# Mutating a nanobody against a YciI-like protein

Target, a YciI-like protein from Salegentibacter: MNYFILKYSLIPTYMEERGKYRDEHLKLAKDYAERGLLVIGGALADPADEAILVFKTESEKEVAEFARKDPYVQNGLIAKTEIRKWNVVIGNCFEG

Starting nanobody: EVQLVESGGGLVQAGGSLRLSCVASGIIIGNNLMAWYRQPPGNERDWVATILRDETDYADSVKGRFTVSRDNAKNTLYLQMNSLEPEDTATYYCWDFWNNIWGQGTLVTVSS

Structure prediction before any mutation:
């Protein structure tokens, strides 16, 4: 198992447009969280111009699958999608 | 301007092979998350294959028959399609997730 960051650059009108897709987006995110794959996620604040989602998965494949299925990505709310492996060293949120 | 242009589609008999190309201009596709999708006549767009860096993934319906790859020197994404079936008939699109850019599509018709 490895840690990955999925970073979304949000379009300027994200907060106004997300309502149509938010239920489906959260359903996808909750499914991955219940499966132990999505550790934590959310949008930055002031401004809400990026979202950071942290995954614990076997490979980048599972993270890419999440992005592919995400209604925010499918419906153009995401200007740029980046996936990077994260070498996690310290924190209270993971098991040693 | 930034664009992706697919080519290599055409008419082919069942059991045949085609290689699709997606040439990028105005951007460098590098290690971007990219995908191939297809839209069968009268149907919605379906996912076919994804590539991120050197990791690939495929829809169950094409596993073992299709291979996605890229050549960064040519700034081009490829889809090698082997053992084609009539059900593979569709317009094929490439998508760069990193830049949120779609190509215009290339039509593949597989006849019996």
């Amino acid at each position: 198992m490895n840690y990955f960051i999925l970073k979304y650059s949000l379009i300027p009108t994200y907060m106004e447009e997300r309502g149509k897709y938010r239920d489906e987006h959260l359903k996808l995110a909750k499914d991955y969280a219940e499966r132990g794959l999505l550790v934590i996620g959310g949008a930055l604040a002031d401004p809400a111009d990026e979202a950071i989602l942290v995954f614990k998965t076997e490979s980048e494949k599972e993270v890419a699958e999440f992005a592919r299925k995400d209604p925010y990505v499918q419906n153009g709310l995401i200007a740029k999608t980046e996936i990077r492996k994260w070498n996690v060293v310290i924190g209270n949120c993971f098991e040693g | 301007e930034v664009q992706l242009v697919e080519s290599g589609g055409g008419l082919v008999q069942a059991g045949g092979s085609l290689r699709l190309s997606c040439v990028a201009s105005g951007i460098i596709i590098g290690n971007n998350l990219m995908a191939w999708y297809r839209q069968p006549p009268g149907n919605e767009r379906d996912w076919v294959a994804t590539i991120l860096r050197d990791e690939t993934d495929y829809a169950d319906s094409v596993k073992g028959r299709f291979t996605v790859s890229r050549d960064n020197a040519k700034n081009t994404l490829y889809l090698q399609m082997n053992s084609l079936e009539p059900e593979d008939t569709a317009t094929y699109y490439c998508w760069d997730f990193w830049n949120n850019i779609w190509g215009q599509g290339t039509l593949v018709t597989v006849s019996s």

Residues are numbered sequentially along each chain, without antibody numbering conventions. The target site comprised helical residues Glu60, Lys61, Ala64, Ala67, Arg68 and Val73, strand residues Ala79, Lys80, Thr81, Ile83 and Arg84, and loop residues Ser59 and Ile78. All structures and binding effects here were computed, and only experiments could confirm them.

Each mutant was made from, and compared with, the best nanobody so far, called the template.

## 1. Positions 50 and 99

Thr50 to Pro (CDR2) with Asn99 to Thr (CDR3) was predicted to be strongly deleterious. Thr50 had grazed target Ala64 and Arg68, and Asn99 target Ala79. The mutant could not be placed reliably. Proline, lacking a backbone NH, may have disturbed the fold.

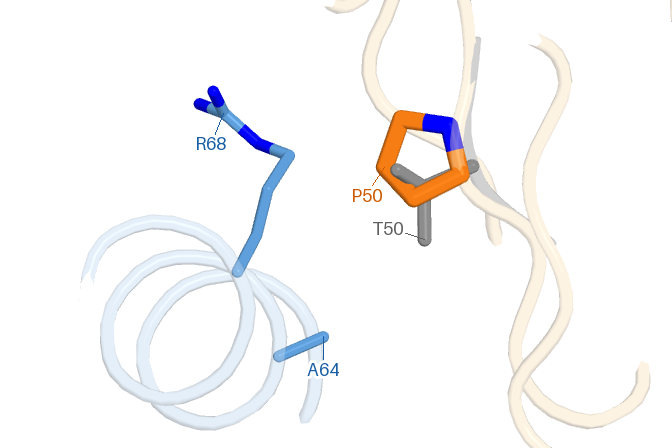
Thr50 to Pro, overlaid on the template's pose near Ala64 and Arg68, with the old side chain gray, the new orange and target residues blue. The close-ups each come from a single predicted structure, whose polar contacts are dashed; the text goes by what most predictions agree on, which may be fewer bonds.

## 2. Positions 33 and 56

Predicted affinity fell with Leu33 to Tyr (CDR1) and Thr56 to Ser (CDR2). Tyrosine still lay against target Ala64, but serine lost a faint contact with Lys61. Nanobody Phe97 gained packing on Ala67 and Thr81, while Leu52 and Arg53 let go of target Ile83. The larger ring may have shifted the interface.

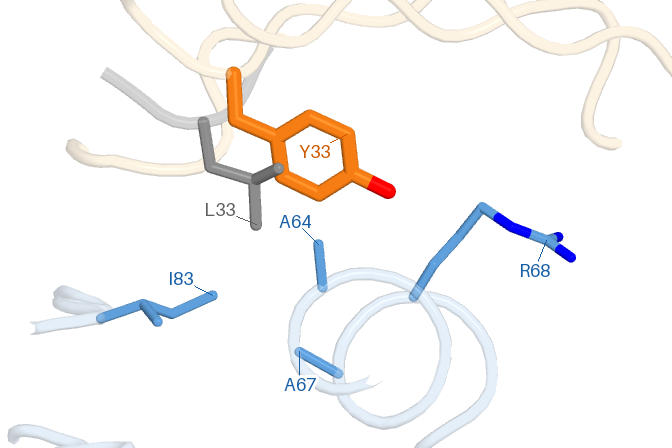
Leu33 to Tyr, with target Ala64, Ala67, Arg68 and Ile83.

## 3. Positions 52 and 98

Leu52 to Ile (CDR2) with Trp98 to Thr (CDR3) was predicted to be beneficial. Isoleucine preserved the packing against target Glu60 and Ile83. Tryptophan had rested on target Lys80 and Glu82; threonine kept Lys80 and hydrogen-bonded to the Thr81 backbone, including through its own main chain. Threonine favors extended conformations, which plausibly suited pairing with this strand. Nanobody Glu55 also gained a hydrogen bond to the Glu60 backbone, despite their like charges. This mutant became the template.

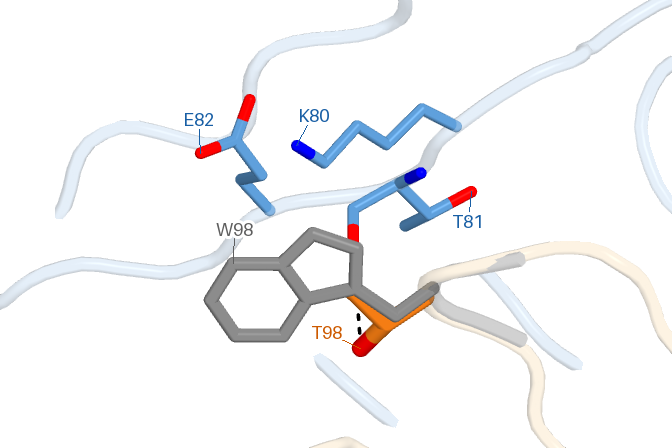
Trp98 to Thr, with target Lys80, Thr81 and Glu82.

## 4. Positions 33 and 56

Leu33 to Arg with Thr56 to Ile sharply lowered predicted affinity, leaving no dependable binding mode. Leucine had covered target Ala64, whose methyl group offers a charged side chain no partner. The change beside target Lys61, at position 56, may also have contributed.

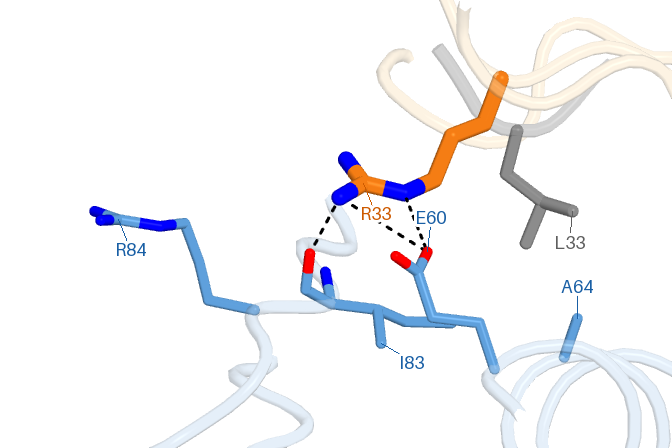
Leu33 to Arg, with target Glu60, Ala64, Ile83 and Arg84.

## 5. Positions 97 and 99

With Phe97 to His and Asn99 to Asp, both in CDR3, predicted affinity rose. Phenylalanine had contacted target Arg68 and Val73; the smaller, more polar histidine lay against Ala67, Val73 and Thr81. Aspartate, like asparagine, only brushed target Ala79 and Lys80, but its charge may have complemented the lysine. Either mutation could have been responsible, and both entered the template.

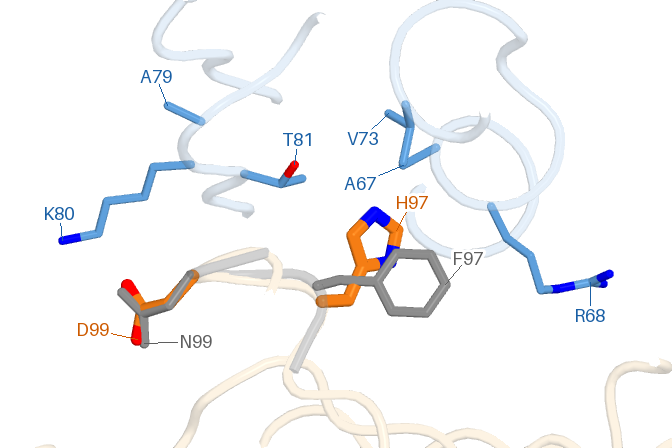
Phe97 to His and Asn99 to Asp, with target Ala67, Arg68, Val73, Ala79, Lys80 and Thr81.

## 6. Positions 53 and 56

Arg53 to Asn (CDR2) with Thr56 to Ser was predicted to be highly deleterious. Arginine, although near the like-charged target Arg84, had formed a salt bridge with Glu60 and a hydrogen bond to the Ile83 backbone. Short, neutral asparagine managed only hydrogen bonding to Glu60. Serine kept the light contact with Lys61, so losing arginine was the likelier cause.

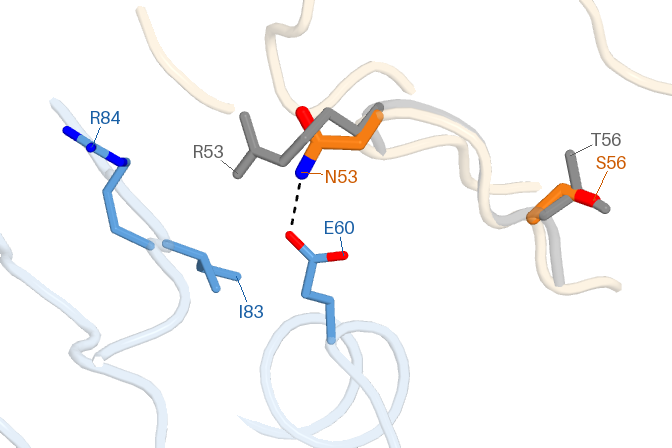
Arg53 to Asn and Thr56 to Ser, with target Glu60, Ile83 and Arg84.

## 7. Positions 33 and 52

Combining Leu33 to Tyr with Ile52 to Arg caused a steep fall in predicted affinity. No credible complex emerged. Both original side chains had supplied compact hydrophobic packing, on target Ala64 and on Glu60 and Ile83 respectively, and the larger replacements perhaps did not fit.

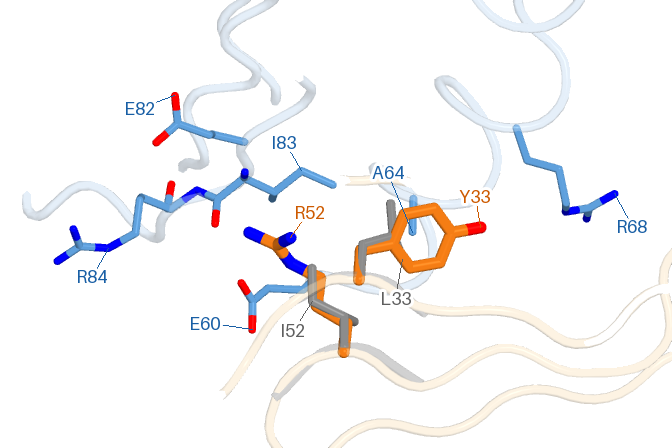
Leu33 to Tyr and Ile52 to Arg, overlaid on the template's pose near target Glu60, Ala64, Arg68, Glu82, Ile83 and Arg84.

## 8. Positions 53 and 55

Predicted affinity dropped heavily for Arg53 to Ser with Glu55 to Asn (CDR2), and the pose became uncertain. Serine could not reproduce arginine's salt bridge to target Glu60. Asparagine removed a like charge near Glu60, but may have been too short for glutamate's hydrogen bonds to the Glu60 and Lys61 backbone.

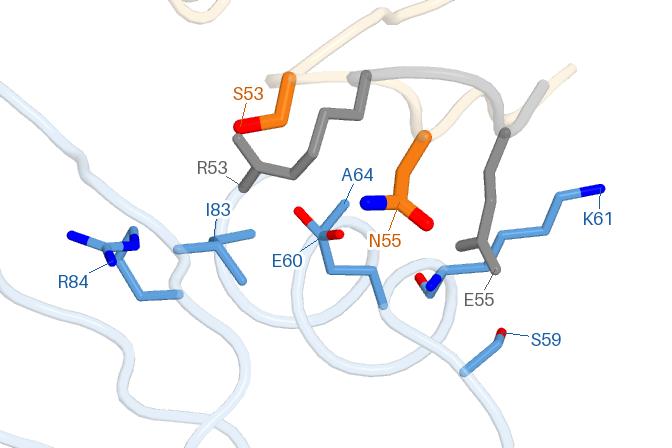
Arg53 to Ser and Glu55 to Asn, with target Ser59, Glu60, Lys61, Ala64, Ile83 and Arg84.

## 9. Positions 50 and 99

Thr50 to Val with Asp99 to Phe was predicted to be very deleterious. Valine lost threonine's slight contacts with target Ala64 and Arg68, and nanobody Asp57 no longer rested on Lys61. Phenylalanine did pack against target Lys80, suggesting that added contact could not offset the lost charge or the other changes.

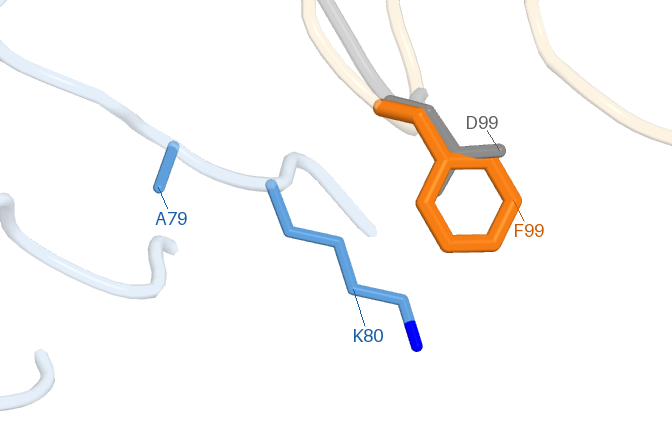
Asp99 to Phe, with target Ala79 and Lys80.

## 10. Positions 52 and 53

Ile52 to Leu with Arg53 to Gly greatly reduced predicted affinity, and no reliable pose was found. Leucine had packed on target Glu60 and Ile83 in the starting nanobody. Suspicion therefore fell on glycine, which had no side chain to bridge those residues.

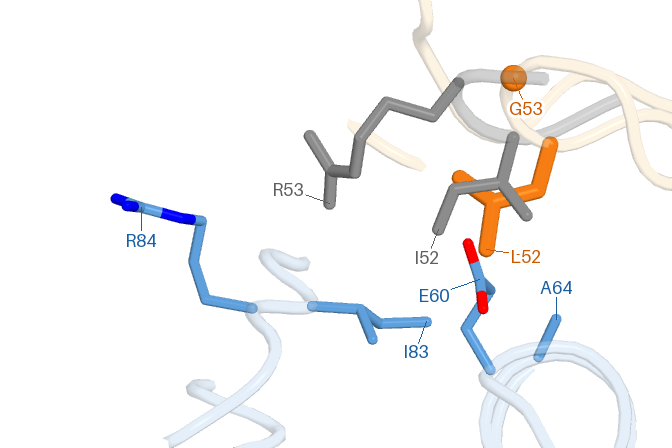
Ile52 to Leu and Arg53 to Gly, with target Glu60, Ala64, Ile83 and Arg84.

## 11. Positions 98 and 99

For Thr98 to His with Asp99 to Met, predicted affinity fell a long way. Histidine retained the Lys80 packing and Thr81 hydrogen bonds on the target, and added contact with Glu82, so its contacts did not explain the fall. Methionine only skimmed Ala79; removing the negative charge near Lys80 may have mattered.

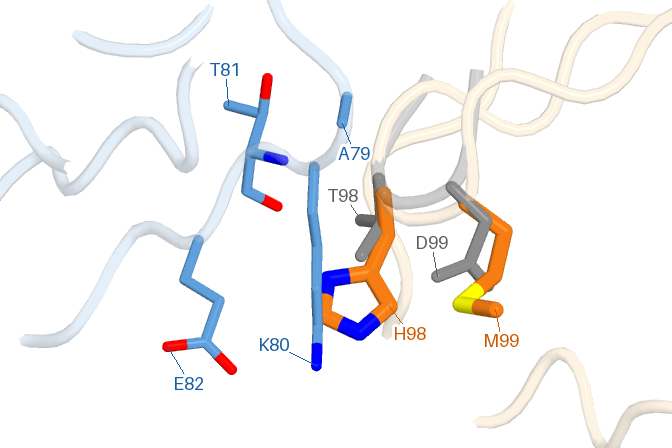
Thr98 to His and Asp99 to Met, with target Ala79, Lys80, Thr81 and Glu82.

## 12. Positions 33 and 53

Leu33 to Asn with Arg53 to Met was predicted to be severely deleterious. The mutant had no trustworthy pose. Asparagine replaced the hydrophobic partner of target Ala64 with a polar one, while methionine offered much of arginine's length without its charge for Glu60.

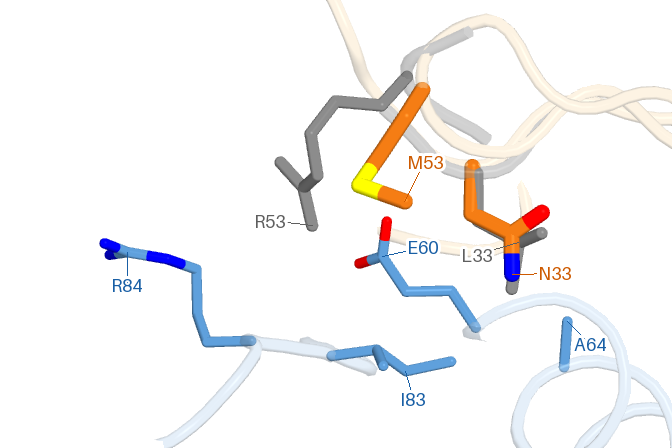
Leu33 to Asn and Arg53 to Met, overlaid on the template's pose near target Glu60, Ala64, Ile83 and Arg84.

## 13. Positions 55 and 99

A large fall in predicted affinity followed Glu55 to Asp with Asp99 to Gln. Aspartate, one methylene shorter, lost the hydrogen bonds to the target's Glu60 and Lys61 backbone yet stayed near Glu60's charge, probably keeping the repulsion without its compensation. Glutamine still grazed Ala79 and Lys80, but was uncharged.

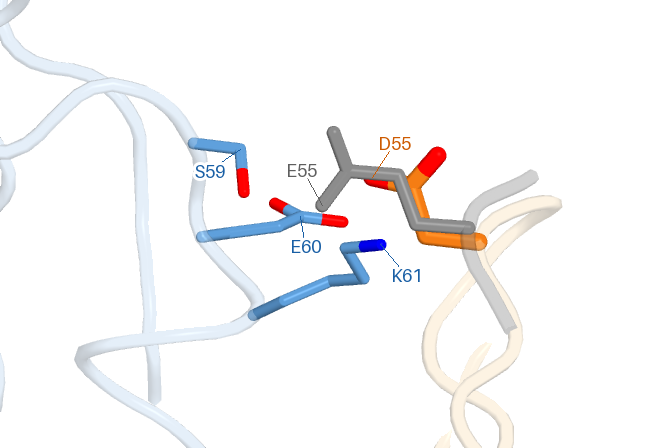
Glu55 to Asp, with target Ser59, Glu60 and Lys61.

## 14. Positions 57 and 99

Asp57 to Tyr (CDR2) with Asp99 to Phe was predicted to be strongly deleterious, and gave no convincing complex. Each aspartate had been near a target lysine, Lys61 and Lys80 respectively, so the aromatic replacements may have sacrificed charge complementarity at both.

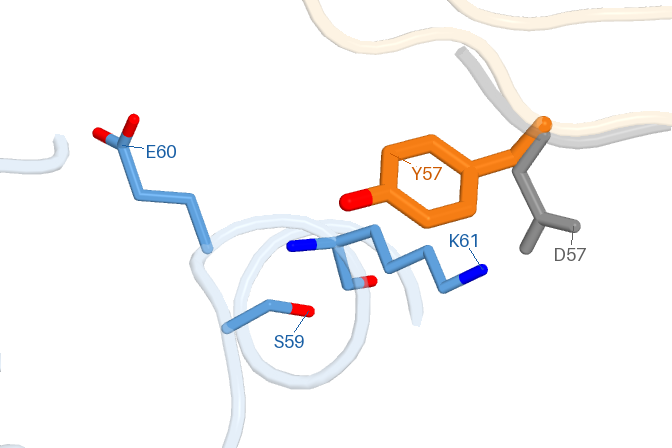
Asp57 to Tyr, overlaid on the template's pose near target Ser59, Glu60 and Lys61.

## 15. Positions 52 and 99

Predicted affinity fell steeply with Ile52 to Ser and Asp99 to Gln. The binding mode was unresolved. Serine was probably too small and polar to cover target Ile83 as isoleucine had, and glutamine again removed the charge near Lys80.

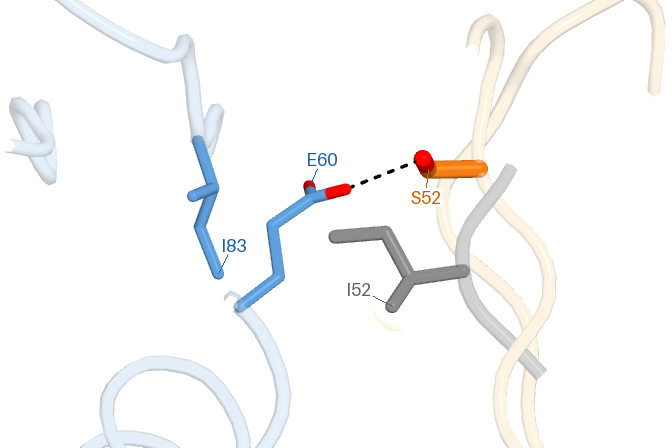
Ile52 to Ser, with target Glu60 and Ile83.

## 16. Positions 57 and 99

Asp57 to Tyr with Asp99 to Asn was predicted to be highly deleterious, with no dependable placement. Earlier templates had accommodated Asn99, which pointed toward the bulky tyrosine beside target Lys61, although the reversion may have added to the loss.

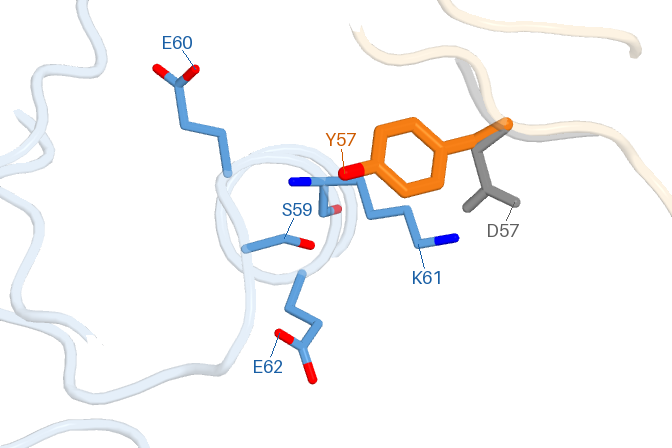
Asp57 to Tyr, overlaid on the template's pose near target Ser59, Glu60, Lys61 and Glu62.

## 17. Positions 28 and 32

Ile28 to Thr with Asn32 to His, both in CDR1, raised predicted affinity. Neither position touched the target consistently, before or after, so direct contacts did not explain the gain. Nanobody Glu55 acquired packing on target Ser59 and Glu60, and Arg53 was no longer close to Arg84, hinting at an indirect loop adjustment. Both mutations were kept.

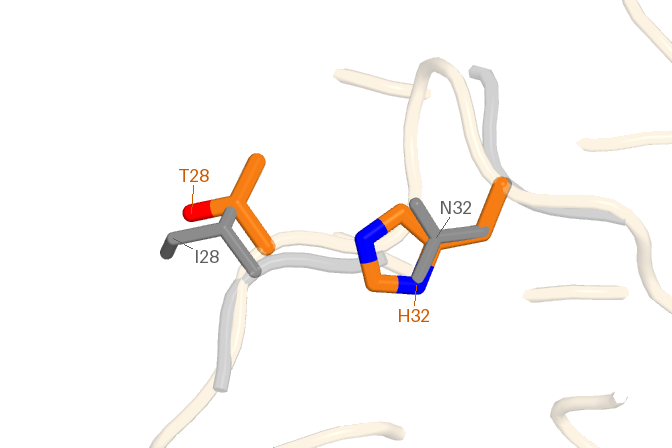
Ile28 to Thr and Asn32 to His, with no target residue near enough to draw.

## What the target favors

Mutant 17 was the best overall, with a confidently modelled interface and predicted affinity far above the starting nanobody's. It carried Thr28, His32, Ile52, His97, Thr98 and Asp99.

Final sequence: EVQLVESGGGLVQAGGSLRLSCVASGITIGNHLMAWYRQPPGNERDWVATIIRDETDYADSVKGRFTVSRDNAKNTLYLQMNSLEPEDTATYYCWDHTDNIWGQGTLVTVSS

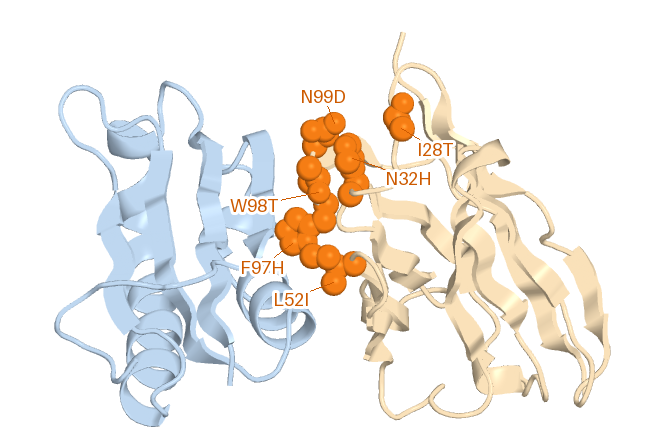
The final complex, with the target pale blue, the nanobody pale orange and side chains differing from the start as orange spheres.

Around the target's helical face, the predictions favored compact aliphatic side chains: nanobody Leu33 on Ala64, and Ile52 between Glu60 and Ile83. They favored long, charged residues at 53 and 55, with arginine linking Glu60 to the Ile83 backbone and glutamate hydrogen-bonding to Ser59 and the Glu60 and Lys61 backbone. Nanobody Asp57 lay against Lys61, while the unmutated aromatics Tyr37 and Trp47 covered Arg68, and Trp95 covered Val73.

Along the target strand, they favored nanobody His97 against Thr81 and nearby Ala67 and Val73, Thr98 pairing with the Thr81 backbone, and Asp99, which formed a salt bridge with Lys80 in the final model.

The predictions argued against replacing Arg53, shortening Glu55, neutralizing Asp99, putting bulky or polar groups at 33 or 52, and introducing tyrosine at 57 or proline or valine at 50. Because mutations came in pairs, each single-position preference remains an inference.